Scientist: The target is a bacterial DUF86 domain-containing protein: MRDYKLYLSDILESAKKILDYTKNITYDEFMLDSKTIDAVVRNLEIIGEAANKIPEKITALYPEIPWRSMIGMRNLLVHEYFGVSIKIIWETIKRDIPDLIKKIENINL

The starting nanobody, numbered sequentially along its chain, is: QVQLVESGGGLVQPGRSLRLSCAASGYDLGYSSMAWYRQAPGKQRELVASIFPLQSTDYADSVKGRFTISRDNGKNTVYLQMNSLKPEDTAVYYCNVEVEDYWGQGTQVTVSS

Modelled complex:
């Protein structure tokens, strides 16, 4: 069984991949780039799955990290991917992901 | 039919607090980006606070440290906690679903002695 620190590392790695895949592109370019959208969606799913595997006694130590929202986003994408607005995914990339990276990096891994 | 209903406005003295609510019906707020805007008489509508799909927040400089945006998805509701209110906070406050550009009708906040 993986140590919970490995799940935190998975979250951090996937979040950094999302930023790397979308750097230097505009929203209009992103909307038309189904390959990049799919790669971002997969990494959002990895983030939520890894978050779901971290014990509550650990997540309770870091309430500033949006654990339930990360898990909920994965659940939404798995079950209703075609119903998810590309704009919501874009806002997640631009507003939430950088903040998540900072918060995870503040945990002593 | 999508409807956003703001509530919690009123007349208060400077330094007091108010909590605004924005309840949605006909639309699941889910992971939508939500914002509070305000418009004072004779002024343009201005962004006050935003909350993003994974709950990151951003604030106008004029309210930073005094206002807090939050969301309760179980109640399909977004809140704006307004502390240390000043006369310049007097405005009609609107909630907005940014992706779909839905707007509420607004709630009046008046800060006066």
């Amino acid at each position: 069984m993986r140590d919970y620190k490995l799940y935190l590392s998975d979250i951090l790695e996937s979040a950094k991949k999302i930023l790397d895949y979308t750097k230097n592109i505009t929203y209009d370019e992103f909307m038309l780039d189904s390959k990049t959208i799919d790669a971002v969606v997969r990494n959002l799913e990895i983030i939520g799955e890894a978050a779901n595997k971290i014990p509550e006694k650990i997540t309770a130590l870091y309430p500033e990290i949006p654990w339930r929202s990360m898990i909920g986003m994965r659940n939404l994408l798995v079950h209703e991917y075609f119903g998810v607005s590309i704009k919501i995914i874009w806002e997640t990339i631009k507003r939430d992901i950088p903040d998540l990276i900072k918060k995870i990096e503040n945990i002593n891994l | 039919q999508v409807q956003l209903v703001e509530s919690g406005g009123g007349l208060v003295q400077p330094g007091r607090s108010l909590r605004l609510s924005c309840a949605a019906s006909g639309y699941d707020l889910g992971y939508s980006s939500m914002a509070w805007y305000r418009q004072a008489p004779g002024k343009q509508r201005e962004l006050v606070a935003s909350i993003f799909p994974l709950q990151s927040t951003d604030y106008a400089d004029s309210v930073k440290g005094r206002f807090t945006i939050s969301r309760d998805n179980g109640k399909n509701t977004v809140y704006l906690q307004m502390n240390s209110l000043k006369p310049e906070d007097t405005a009609v406050y609107y909630c907005n679903v940014e992706v779909e550009d839905y707007w509420g009708q607004g709630t009046q906040v008046t800060v006066s002695s």

Every structure and outcome here is a model's prediction, untested by experiment.

Scientist: What does P53→E + S56→N do in the binder's CDR2?

Colleague: Predicted affinity decreases sharply from the starting design, our reference. Binder P53 rests against target I88 and E91, while binder S56 hydrogen-bonds to target D96 and D99. The variant has no reliable docked structure. An acid beside target E91 may be repelled, but either edit could be responsible.

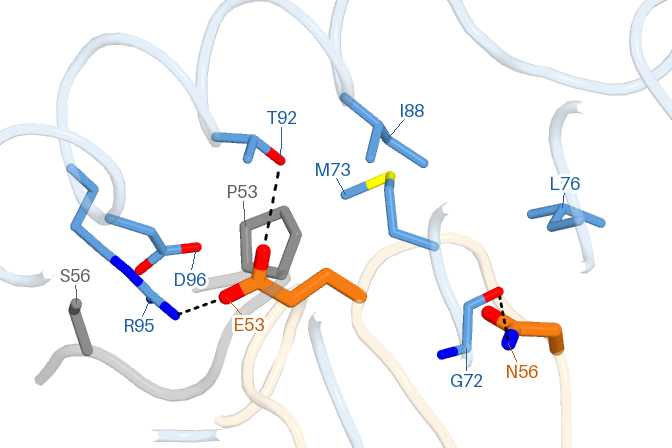
P53→E + S56→N near target I88, T92 and D96, with old side chains gray, new ones orange and target residues blue. Dashes in these pictures mark polar contacts in a single prediction; the text follows the consensus of the predictions, so the two can differ.

Scientist: And P53→D + L54→F?

Colleague: This comes out far behind in the prediction. Binder L54 nestles among target S69, M70, M73, T92 and D96, with a backbone hydrogen bond to D96. The model cannot place the variant with confidence. Losing proline's rigidity, adding charge or enlarging the leucine might each disturb the loop.

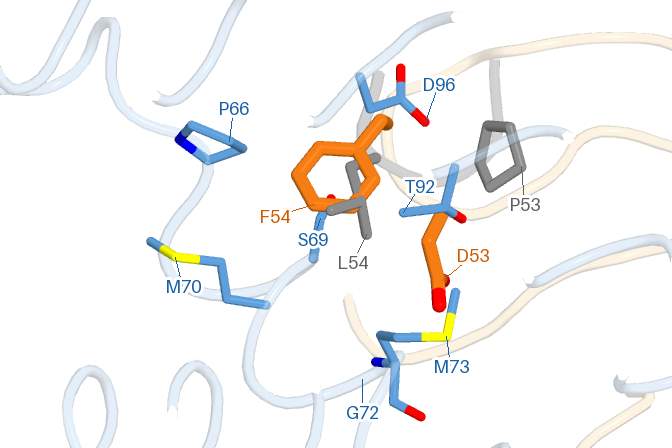
P53→D + L54→F near target M70, M73, T92 and D96.

Scientist: What about Y31→H in CDR1 + F52→S in CDR2?

Colleague: The variant is predicted to bind more weakly. Binder H31 keeps the tyrosine's contacts with target G72, M73 and L76 but loses S69. Binder S52 still meets target R95 and adds a hydrogen bond to D96, while binder S50 gains one to R95. However, binder S56 loses part of its hold on target D96 and its bond to D99, so the new polar contacts may not repay what is lost.

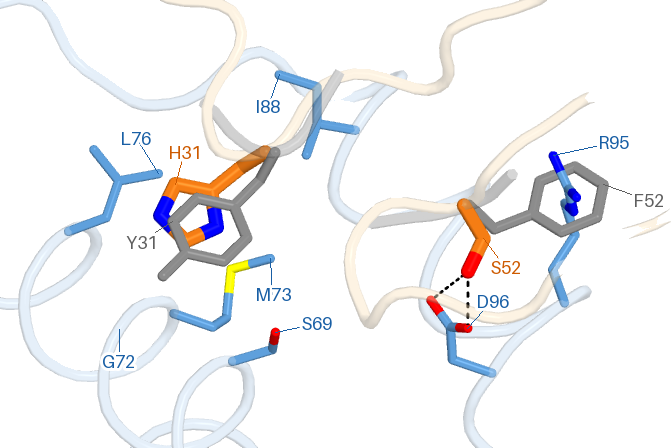
Y31→H + F52→S near target M73, L76, R95 and D96.

Scientist: What happens with D58→E in CDR2?

Colleague: Predicted affinity is essentially unchanged. The aspartate only grazes target R95, whereas the longer glutamate lies against it and forms a salt bridge. That brings no clear gain, perhaps because water competes for both charges. The edit is not kept.

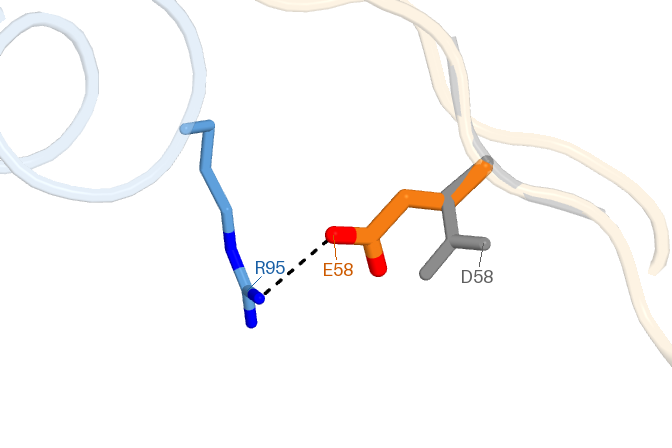
D58→E beside target R95.

Scientist: How does S32→V + S33→D + F52→D fare?

Colleague: It underperforms badly in silico, with no trustworthy binding geometry. The binder's CDR1 serines only brush target I88 and E91, and binder F52 leans on target R95. The new acids could be unwelcome near target E91 and D96, though the edits cannot be separated.

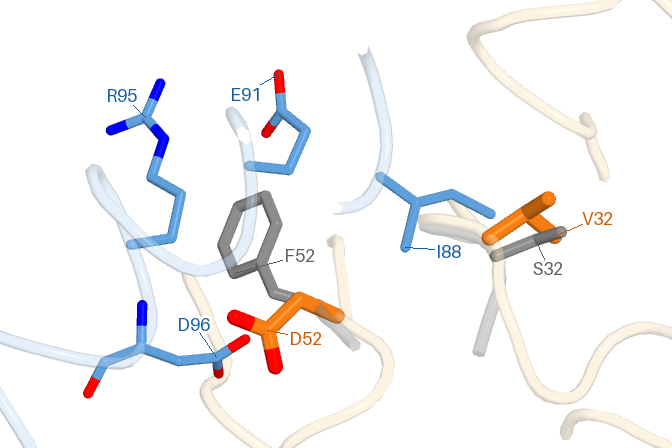
S32→V and F52→D, overlaid on the reference pose near target I88, E91, R95 and D96.

Scientist: And Y31→D + S56→P + D58→E?

Colleague: Predicted affinity falls steeply, and the docking becomes uncertain. D58→E is neutral alone, which casts suspicion on the other edits. Aspartate puts charge by target M73 and L76, and proline lacks both the hydroxyl and the backbone NH that serine can offer target acids.

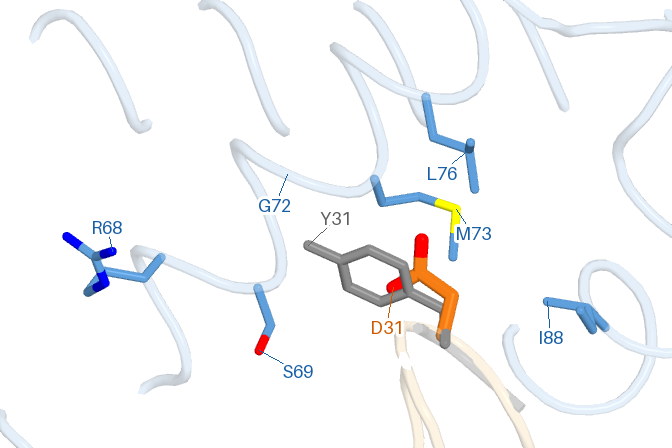
Y31→D, overlaid on the reference pose near target G72, M73 and L76.

Scientist: What does Y31→R + D58→S give?

Colleague: It comes out behind in the prediction. Binder R31 merely skims target L76 and I88, and binder S58 makes no lasting contact. Binder P53 leaves target E91, while binder S56 trades its hydrogen bond to target D99 for simple contact and a bond to R95's backbone. Losing the ring's broad footprint at binder 31 is a plausible cost.

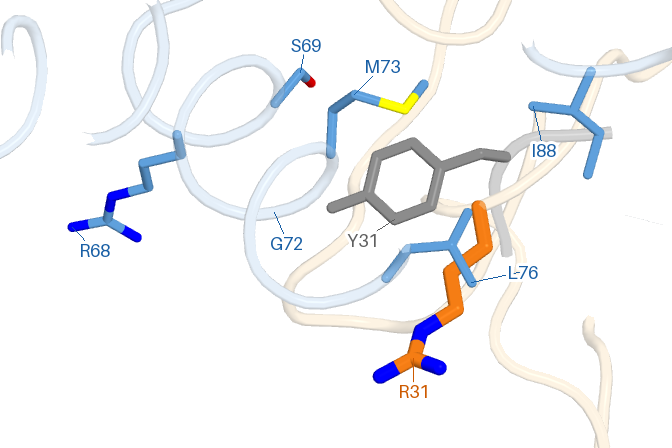
Y31→R near target M73, L76 and I88.

Scientist: How about S33→R + F52→V + S56→L?

Colleague: This is predicted to bind far more weakly, and no dependable complex emerges. Arginine might complement target E91, but valine removes the binder's ring beside target R95, and leucine's side chain cannot hydrogen-bond to target D96 or D99. Their individual effects are unresolved.

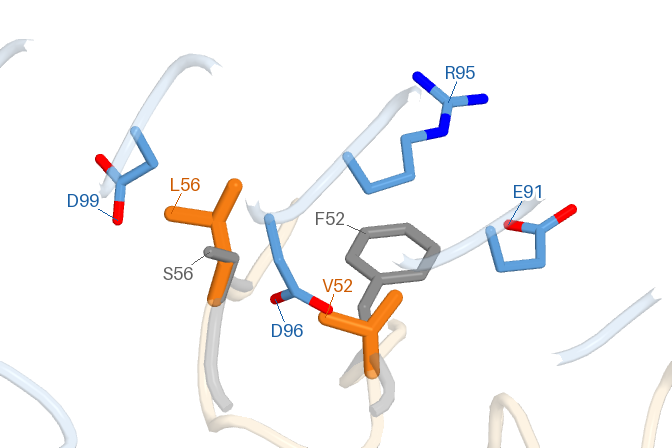
F52→V and S56→L, overlaid on the reference pose near target R95, D96 and D99.

Scientist: And S32→F + L54→F?

Colleague: Predicted affinity decreases greatly. Binder F32 reaches target L76, and binder F54 adds target P66 and L100 to the leucine's contacts. Binder F52 gains target E91 as P53 loses it, and binder S56 swaps its hydrogen bond to target D99 for one to R95's backbone. These contacts hardly explain so large a drop, though the bulky rings may strain the fit.

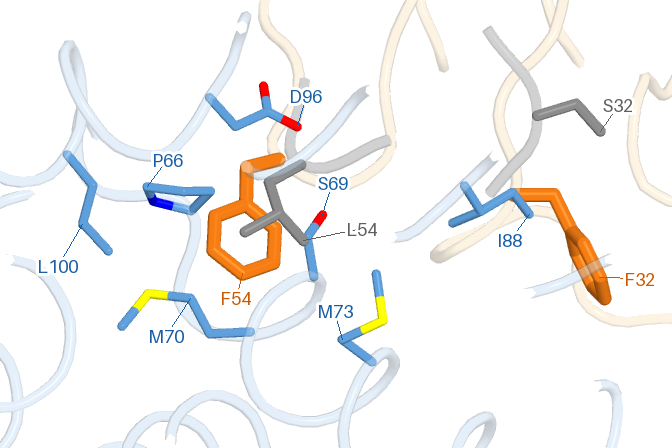
S32→F + L54→F near target P66, M70, M73, I88 and L100.

Scientist: What does V99→E do in CDR3?

Colleague: It outperforms the reference in silico and takes its place. Valine touches target K87, whereas glutamate lies along both K87 and I88. The longer reach and a negative charge near lysine probably help, although no salt bridge is modelled.

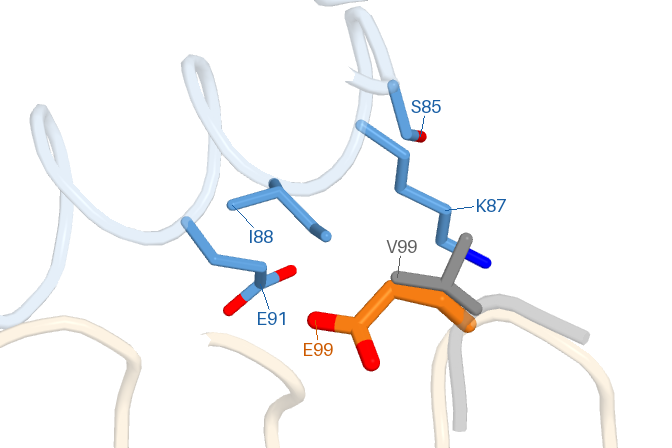
V99→E near target K87 and I88.

Scientist: And F52→H on that reference?

Colleague: Predicted affinity decreases. Histidine still sits against target R95, but binder S56 loses its hydrogen bond to target D99. A smaller, more polar ring may support the arginine and the neighboring loop less well.

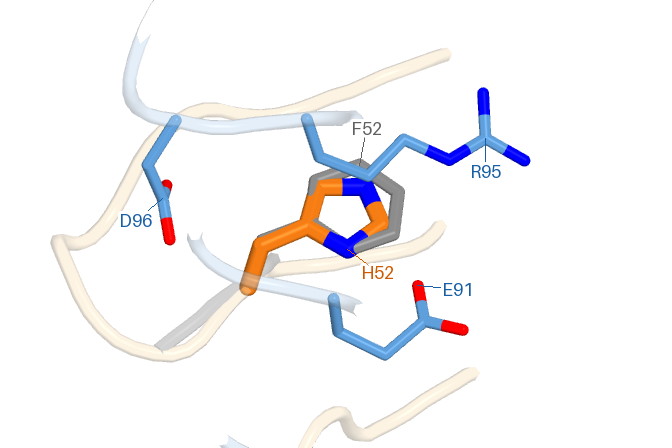
F52→H near target E91, R95 and D96.

Scientist: What about Q55→E + E99→G?

Colleague: The variant comes out about level in the prediction, so the reference stays. Binder E55 preserves glutamine's hydrogen bond to target S69. Binder G99 loses target I88 and scarcely meets K87. The edits might offset each other, or those contacts may be dispensable.

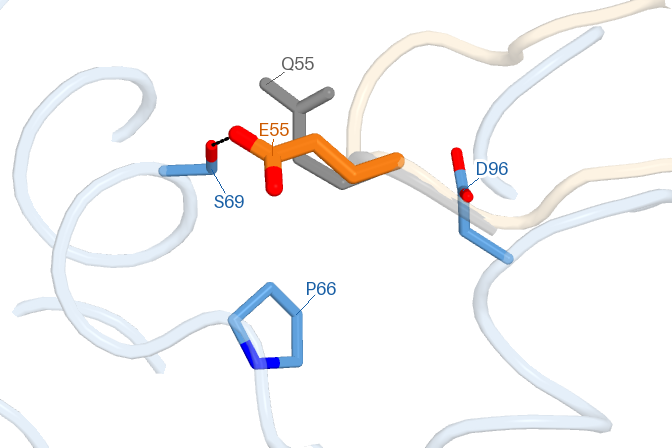
Q55→E near target P66, S69 and D96.

Scientist: And L54→Q + Q55→W?

Colleague: Predicted affinity drops heavily, leaving no convincing placement. Glutamine brings a polar amide to the methionine-lined site of target M70 and M73, while bulky tryptophan replaces the binder's hydrogen-bond partner for target S69. Either could spoil the fit.

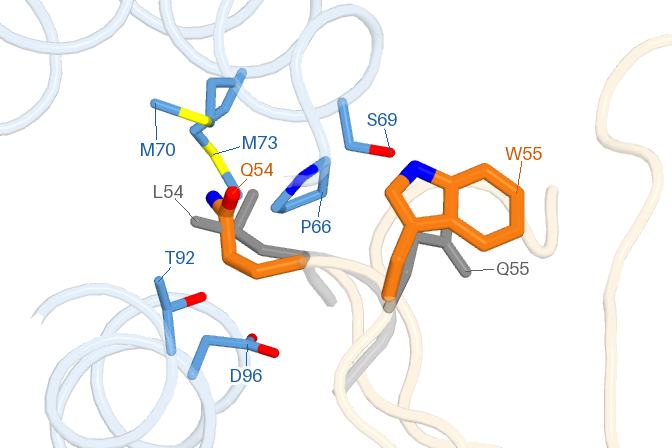
L54→Q + Q55→W, overlaid on the reference pose near target S69, M70 and M73.

Scientist: What does Y31→E do alone?

Colleague: It is predicted to bind more weakly. The reference's tyrosine covers target G72, M73 and L76, but glutamate retains only L76. This suggests that the largely nonpolar patch prefers a broad ring to a charged chain.

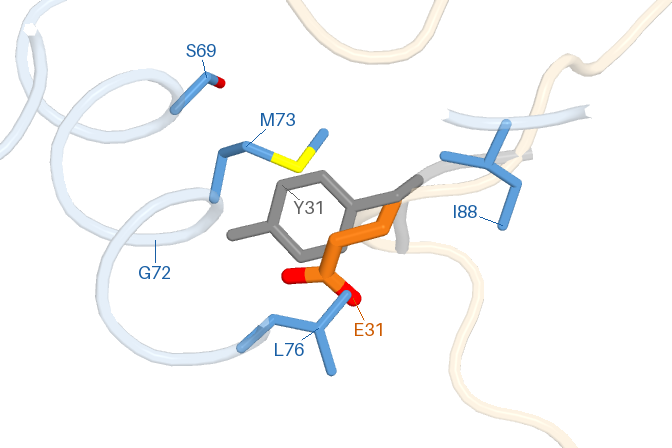
Y31→E near target G72, M73 and L76.

Scientist: How does G30→S + Y31→F + F52→Y fare?

Colleague: Predicted affinity increases, making this the reference. Binder 30, in CDR1, has no persistent target contact either way. Binder F31 keeps target G72, M73 and L76, Y52 stays on target R95, and P53 gains target T92. Phenylalanine may suit the nonpolar patch and tyrosine the polar surroundings, but no edit can be credited alone.

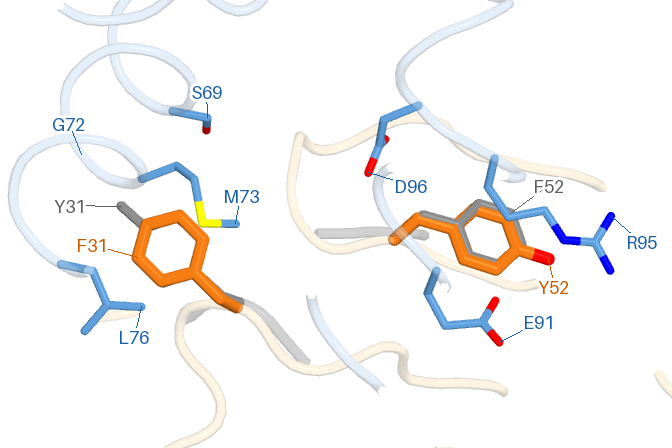
Y31→F and F52→Y near target M73, L76 and R95.

Scientist: And F31→R + P53→D + E99→P?

Colleague: It falls far behind in the prediction, without a credible bound arrangement. Charges replace the binder's ring on target M73 and L76 and its proline on target I88, E91 and T92. The new proline may also reshape CDR3 beside target K87. Any of these could contribute.

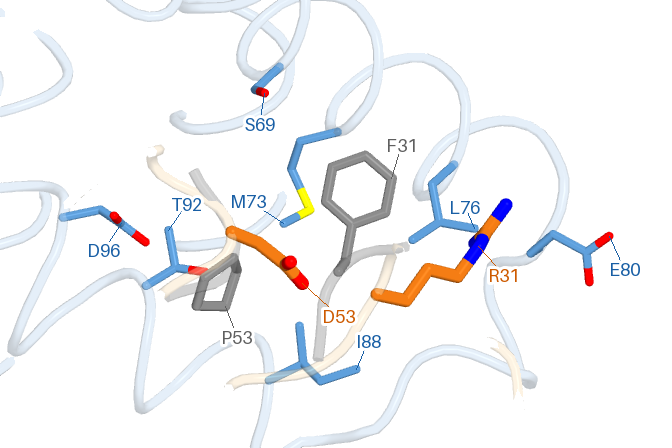
F31→R and P53→D, overlaid on the reference pose near target M73, L76, I88 and T92.

Scientist: What about D58→E + E98→I?

Colleague: This is predicted to bind more tightly and becomes the reference. Binder 58 goes from no stable contact to a salt bridge with target R95, and binder S56 settles against target D99. In CDR3, isoleucine removes a negative charge near target E91 while touching it only lightly. Relieved repulsion is a plausible reason, given that D58→E alone is neutral in the starting design, but E98→I is never tried separately.

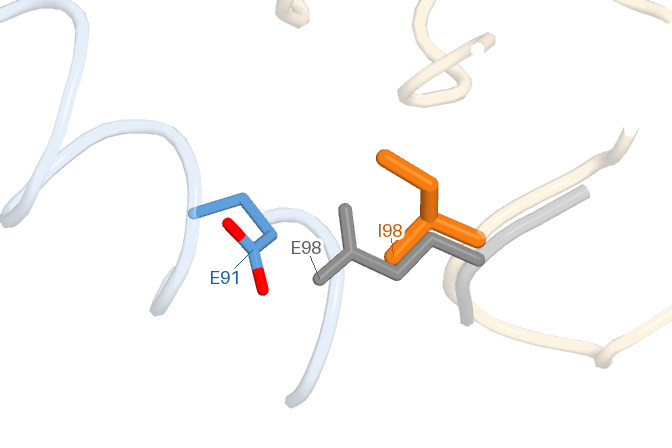
E98→I beside target E91.

Scientist: Which design is best overall?

Colleague: That last reference, which comes out far ahead of the start in the prediction and has a confidently modelled interface. It carries G30→S + Y31→F + F52→Y + D58→E + E98→I + V99→E.

Its sequence is: QVQLVESGGGLVQPGRSLRLSCAASGYDLSFSSMAWYRQAPGKQRELVASIYPLQSTEYADSVKGRFTISRDNGKNTVYLQMNSLKPEDTAVYYCNVIEEDYWGQGTQVTVSS

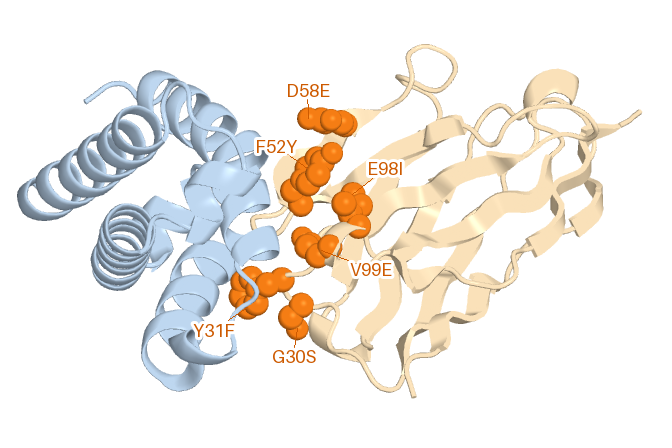
The final complex, with the target pale blue, the binder pale orange and side chains that differ from the start as orange spheres.

Scientist: What does this target want from a binder?

Colleague: The predictions favor keeping the binder's CDR2 core against the target helices: P53 on target I88 and E91, L54 by target M70, M73 and T92, a hydrogen-bonding side chain at binder 55 for target S69, and small, polar S56 for target D96 and D99.

Around that core, they favor phenylalanine or tyrosine at binder 31 over target G72, M73 and L76, and at binder 52 against target R95. Glutamate suits binder 99 beside target K87, though it may not be essential. Glutamate at binder 58, reaching target R95, is favored together with uncharged I98 near target E91.

They disfavor charge at binder 31 and smaller side chains at 52. Variants with an acid at binder 53, or a replacement for L54 or S56, all fall far behind in the prediction, although those edits always come in combinations.